Engineer: This site on riboflavin kinase from the Parcubacteria group mixes oily side chains with acidic and basic ones, so a partner has to cover nonpolar surface while accommodating the charges around it.

The target sequence is: MSGEIQLSGIVIHGDGLGKTYGYPTANIDCVPPADLTDGIYAASIMLGNDRLRGLVIIGDRNRLHPGDKKVELHILNFTSDLYGKILSAELVQKIRPFMKFSTTLELIRQIEKDCREAEKILVK

The starting minibinder, 75 residues long, is: QSLFDAAFIANLFFDYADKTEMSKKDRELVDSVKKYYQEEAKKAKSREELRDLGQYVLDELEKGLKEIEEEEAAQ

The two are predicted to dock like this:
Amino acid sequence: MSGEIQLSGIVIHGDGLGKTYGYPTANIDCVPPADLTDGIYAASIMLGNDRLRGLVIIGDRNRLHPGDKKVELHILNFTSDLYGKILSAELVQKIRPFMKFSTTLELIRQIEKDCREAEKILVK
Amino acid sequence: QSLFDAAFIANLFFDYADKTEMSKKDRELVDSVKKYYQEEAKKAKSREELRDLGQYVLDELEKGLKEIEEEEAAQ
């Protein structure tokens, strides 16, 4: 609890206008603290009184705008529209920084490892 | 039962892939499978159907990417 970083903001969609069907990804309007490093975090997420779990990805908005940070939430087991709602995330533990990969297969396998690590963190 | 199912993993991969440089052949495969996933995900009527779709596309990605690697190694 003590020393954990909390982020909060209204859900916006990224540069696109489409709505995600069947799975929740949410970008929130939030400027992360300057000392928060880019990467993938296991997180506890609050939507009103609902406590959810997921991942928070902090990084550049896209490769065209380096330095313009994006806070993106990938939420477990939640199927409702999040657009326009306020989400809060408590960063429980950093899983890793971003990495470069020799092959795209290595990327898929690393994503699977990240999810396994996040599960260990969030189930305890 | 795992908290992070295959639909979650597929979504995370596609989001991360948008931020990752890759070969032209890899990008073409990934973008094609992503388009298929997005179109079929709209049709899913349950979390279980979306999970099964996610597993299918992860399997197709791994198969296709492995085939590209083997072709390039043979050249």

Analyst: All the structures and outcomes here are computed predictions, and real binding may differ. The binder's opening loop and first helix lie across the target's strands and helical surface, with its other helices alongside.

Engineer: What happens with K to A at position 19, in the first helix, and D to T at position 26, in the second?

Analyst: The pair is predicted to be harmful. Binder K19 forms a salt bridge with target E72, which alanine cannot replace. Binder D26 hydrogen-bonds to target T104, whereas threonine only rests against it. Either lost polar link could be responsible, and the starting design remains the current lead.

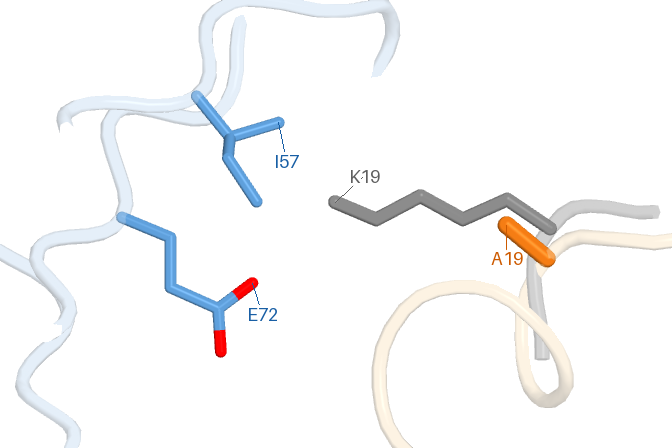
K to A at position 19 near target I57 and E72, with the old side chain gray, the new one orange and target residues blue. Throughout, dashed lines are the polar contacts of just the one model drawn; only those that persist from model to model count as bonds in the text.

Engineer: How about D to Q at position 15, in the first helix, with D to L at position 26?

Analyst: The modelled interface deteriorates sharply. Binder D15 hydrogen-bonds to target H74, though it sits near the like charge of target E72. Glutamine removes that charge and bonds to target K70 and E72 instead. Leucine gives up the bond to target T104 and leans on T103, while the binder's opening loop loses its hydrogen bonds to target E119. The blame cannot be divided, and both changes are dropped.

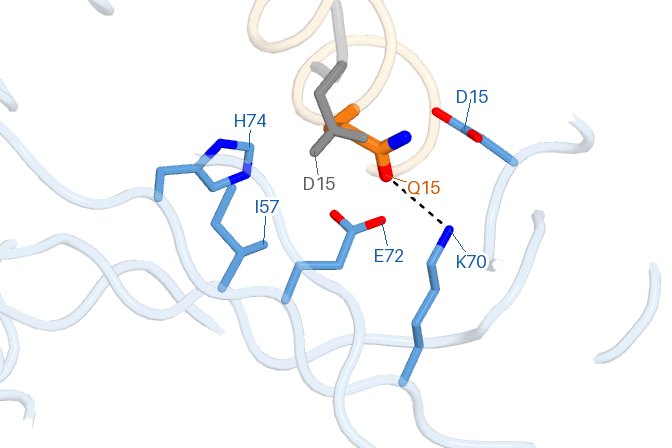
D to Q at position 15, with target K70, E72 and H74.

Engineer: And E to K at position 62, in the third helix?

Analyst: That is predicted to be helpful. The glutamate touches only target L105. Lysine keeps that contact, adds target I108 and forms a salt bridge with target E112. Removing an acid from near another acid may contribute, as may the extra packing. This design becomes the current lead.

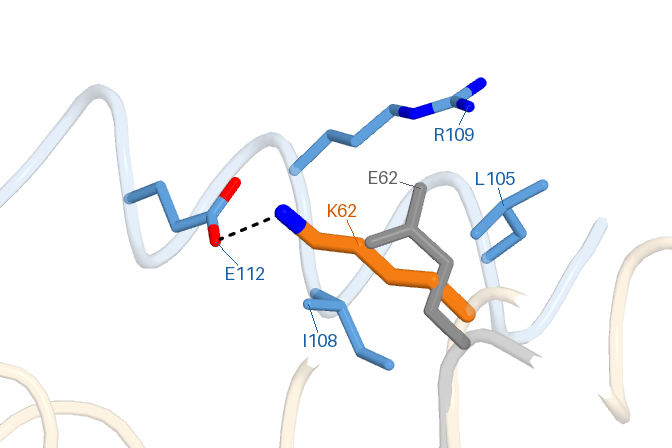
E to K at position 62, with target L105, I108, R109 and E112.

Engineer: What about L to Y at position 3, in the opening loop, plus I to N at position 9, in the first helix?

Analyst: Together they make the modelled interface deteriorate. Tyrosine retains leucine's contacts with target R53 and L76 and its backbone bond to E119, but packs against V123 in place of E119. Binder I9 covers target E112 and C115, while asparagine reaches only C115. Lost nonpolar coverage is a plausible cost, though neither change is isolated. Neither is kept.

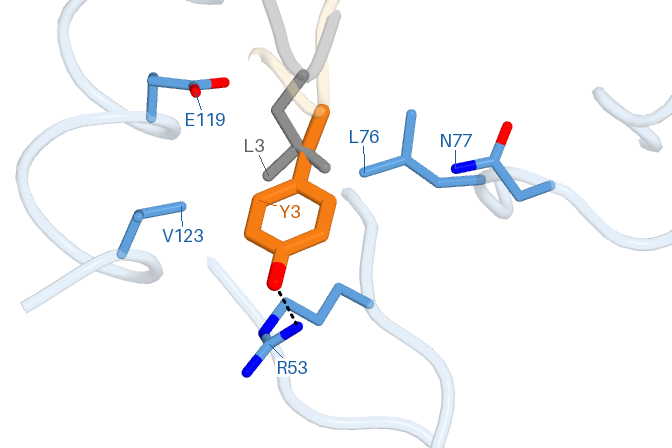
L to Y at position 3, with target R53, L76, E119 and V123.

Engineer: What does A to V at position 44 do, in the loop before the third helix?

Analyst: It is predicted to be harmless. Alanine has no lasting contact with the target, and the larger valine reaches target Y21. That added touch brings no evident benefit, so the current lead stands.

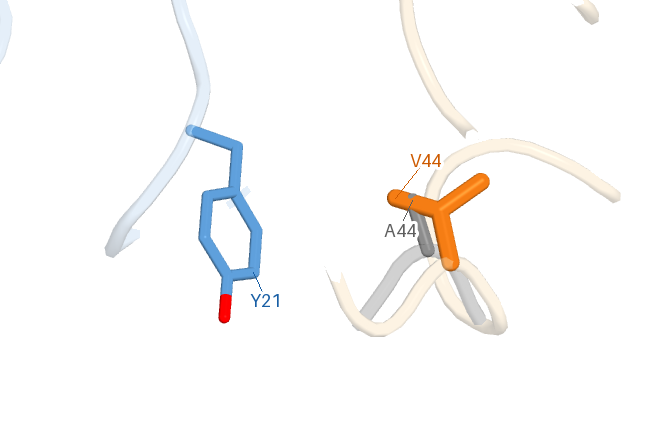
A to V at position 44, beside target Y21.

Engineer: Take F to K at position 13, in the first helix.

Analyst: The modelled interface deteriorates badly. The phenylalanine lies against target T104, L107, I108 and I111, a largely nonpolar helical face. Lysine holds none of these, the binder shifts its position, and its opening loop loses contacts too. The ring probably anchors the arrangement in a way a flexible, charged chain cannot. F13 stays.

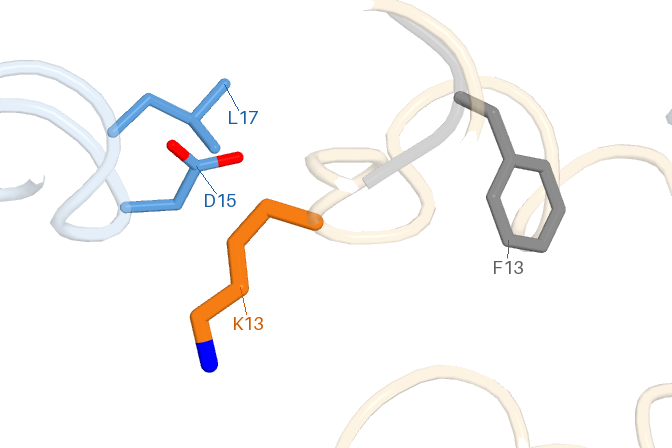
F to K at position 13, with the old binder laid onto the new pose and target D15 and L17 drawn.

Engineer: And S to N at position 46, also in the loop before the third helix?

Analyst: The modelled interface is essentially unchanged. Neither small polar side chain makes a steady contact with the target, which likely explains the indifference. The current lead keeps serine.

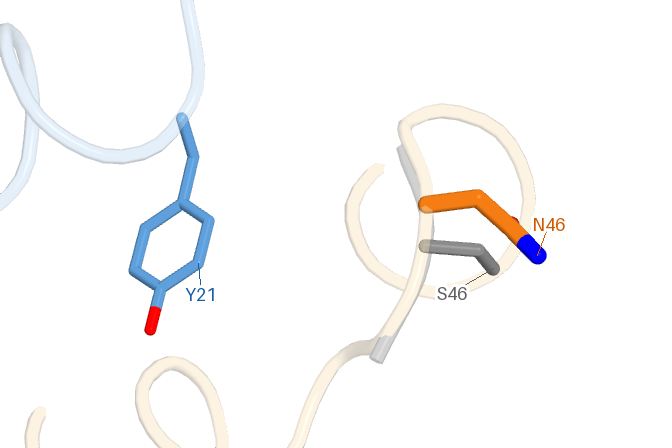
S to N at position 46, with target Y21.

Engineer: Consider Y to L at position 16, in the first helix, with L to A at position 50, in the third.

Analyst: Here the modelled interface improves. In the current lead, binder Y16 contacts target R61, L107 and I111. Leucine keeps I111 and settles against target I40, I57 and F98, an oily cluster that should suit a side chain with no hydroxyl to satisfy. Position 50 only grazes the target loop around Y21, before and after. Binder N11 also gains a hydrogen bond to target T20. Leucine's fit is a tempting explanation, but alanine could contribute, and both pass into the current lead.

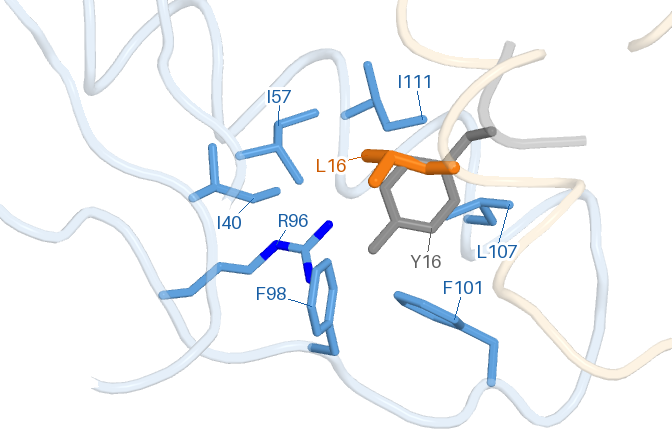
Y to L at position 16, with target I40, I57, F98, L107 and I111.

Engineer: How does D to S at position 15 fare with E to A at position 69, in the third helix?

Analyst: The combination is predicted to be harmless. Serine trades aspartate's hydrogen bond with target H74 for one with target E72, ending the like-charge pairing there. Alanine loses glutamate's contact with target T103. Binder K19 also exchanges its salt bridge to target E72 for a bond to the backbone of target D60. Gains and losses may cancel, and the current lead stays as it is.

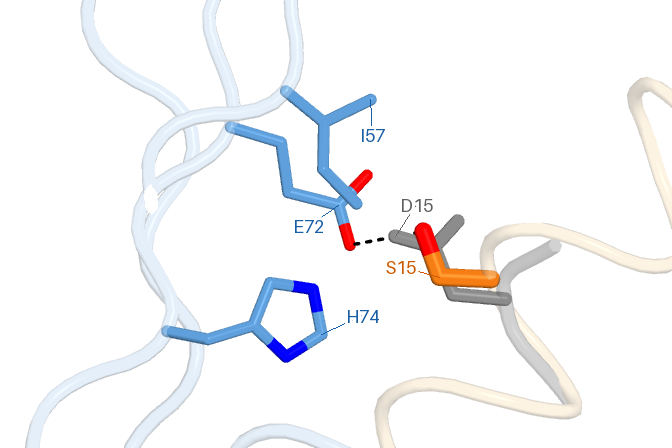
D to S at position 15, with target I57, E72 and H74.

Engineer: What of L to K at position 12, in the first helix?

Analyst: It is predicted to be very harmful. Leucine sits against target H74 and I111. Lysine still touches I111 and reaches target L55, but leaves H74, and the hydrogen bonds from binder N11 and D15 to the target disappear. The likely trouble is a charge among nonpolar neighbours with no acid to pair with. Leucine is retained.

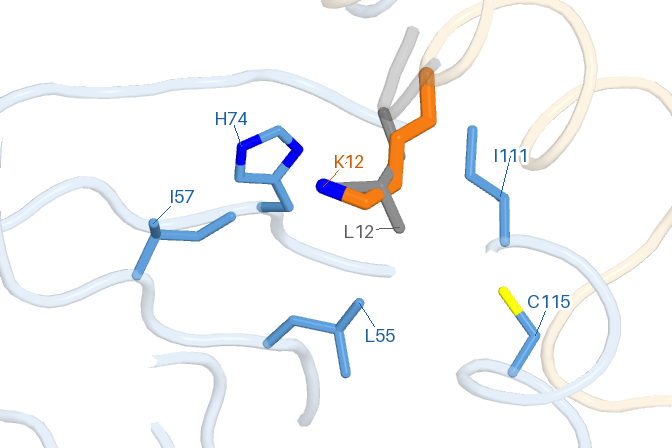
L to K at position 12, with target L55, H74 and I111.

Engineer: Suppose we have F to H at position 8, in the first helix, and Y to H at position 37, in the second.

Analyst: The modelled interface holds about level. Binder F8 touches target Y23, L55, H74, L76 and C115, and histidine keeps only Y23 and L76. Position 37 leaves target L17 and just brushes target T20. Binder L12 picks up target L55, which may compensate, but the contacts do not fully explain this tolerance. Neither change is adopted.

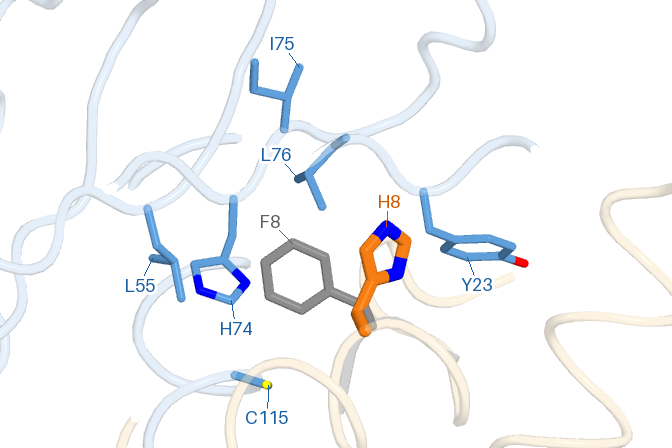
F to H at position 8, with target Y23, L55, H74, L76 and C115.

Engineer: And S to P at position 2, in the opening loop?

Analyst: Proline is predicted to be harmless there. Serine hydrogen-bonds to target E119, while proline has no donor and only skims it. That bond appears dispensable on its own, but with nothing gained overall, the current lead keeps serine.

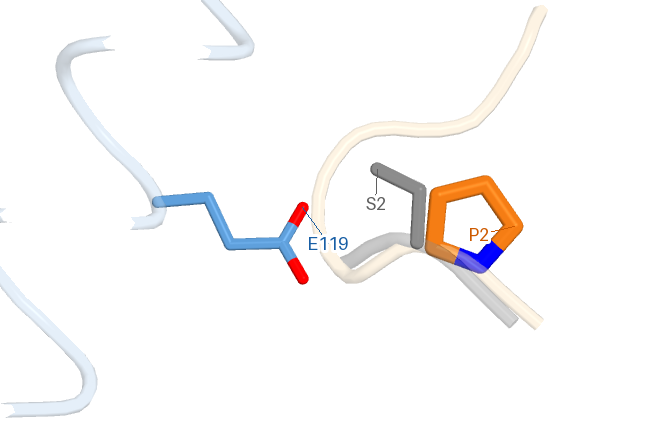
S to P at position 2, beside target E119.

Engineer: What follows from K to L at position 62?

Analyst: The modelled interface neither improves nor deteriorates. Leucine keeps target I108 but loses L105 and the salt bridge to E112. So that bridge seems unnecessary, and lysine's advantage over glutamate may come from reaching I108 or shedding the negative charge. Lysine stays in the current lead.

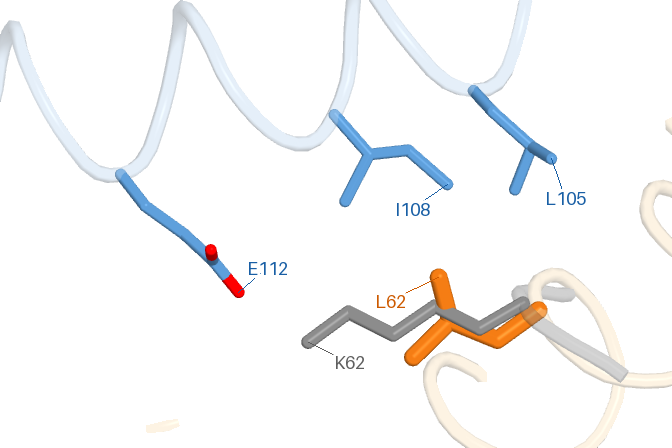
K to L at position 62, with target L105, I108 and E112.

Engineer: How about Q to K at position 38, in the second helix?

Analyst: The prediction is that it is harmless. Glutamine rests on target L17, and lysine finds no steady partner. That contact apparently carries little weight, and the change is not taken up.

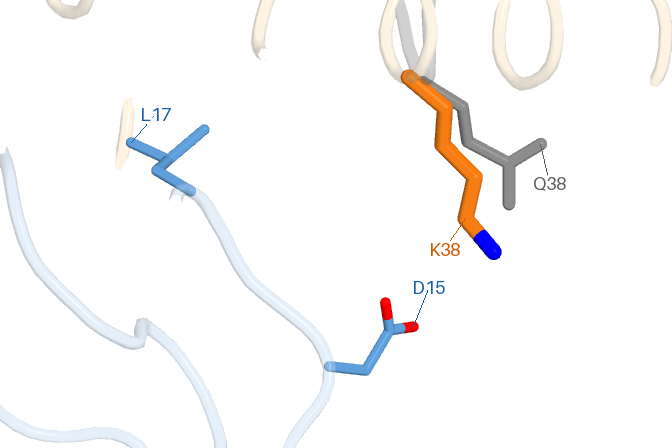
Q to K at position 38, with target D15 and L17.

Engineer: And R to Q at position 47, in the third helix?

Analyst: It leaves the modelled interface much the same. Both side chains lie against target Y21, and glutamine adds a hydrogen bond to target N77. Such a bond may simply replace one with water. The current lead keeps arginine.

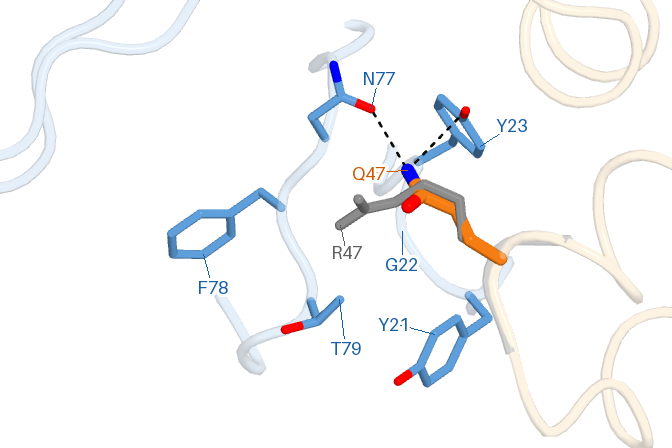
R to Q at position 47, with target Y21 and N77.

Engineer: What about K to Y at position 62?

Analyst: Tyrosine is predicted to be harmless. Like lysine, it covers target L105 and I108, and it meets E112 with a hydrogen bond in place of the salt bridge. Lysine, leucine and tyrosine all reach I108 and lack a negative charge, which may explain their similar showing. The current lead is unchanged.

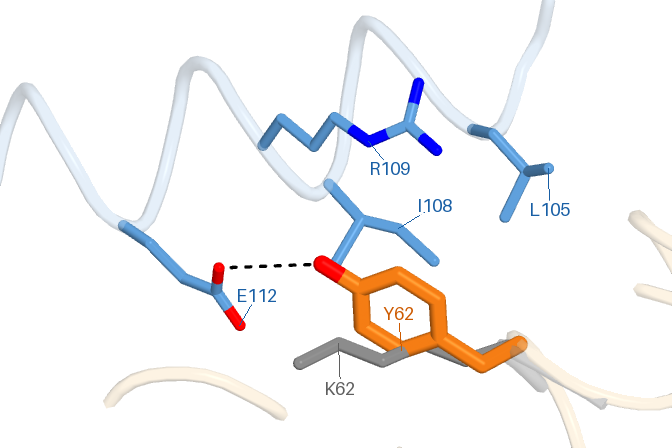
K to Y at position 62, with target L105, I108 and E112.

Engineer: Which design comes out best overall?

Analyst: The one carrying E to K at position 62, Y to L at position 16 and L to A at position 50. Its modelled interface is greatly improved over the start, and the prediction is confident.

Its sequence is: QSLFDAAFIANLFFDLADKTEMSKKDRELVDSVKKYYQEEAKKAKSREEARDLGQYVLDELKKGLKEIEEEEAAQ

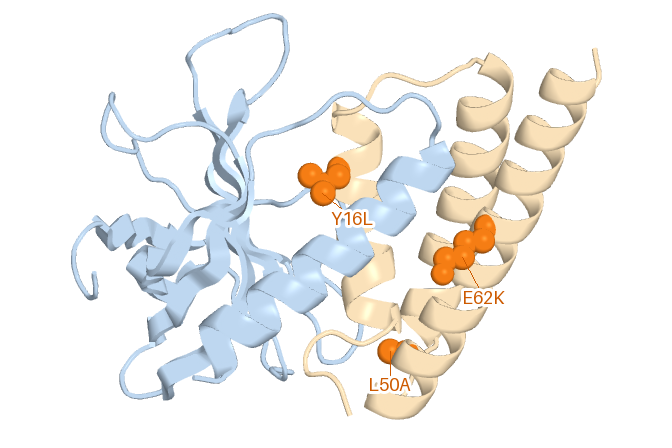
The whole final complex, with the target pale blue, the binder pale orange and the side chains that differ from the start as orange spheres.

Engineer: So what does this target want from a binder?

Analyst: The predictions favor a nonpolar face on the first helix: binder F13 against target L107, I108 and I111, and binder L12 between target H74 and I111. Lysine at either position is strongly disfavored. Leucine at 16, facing target I40, I57 and F98, is favored in company with alanine at 50. Binder L3, F4 and F8 extend the coverage over target L76 and its neighbours, although position 8 tolerates histidine in the one pairing seen.

At binder position 62, the predictions favor a side chain that reaches target I108 without bringing an acid near E112. Keeping binder D26 bonded to target T104 looks prudent, as does keeping L3, I9 and K19, though that evidence comes only from paired changes. Binder positions 2, 38, 44, 46 and 47 accept the substitutions tried, and extra contacts at 44 or 47 bring no predicted gain.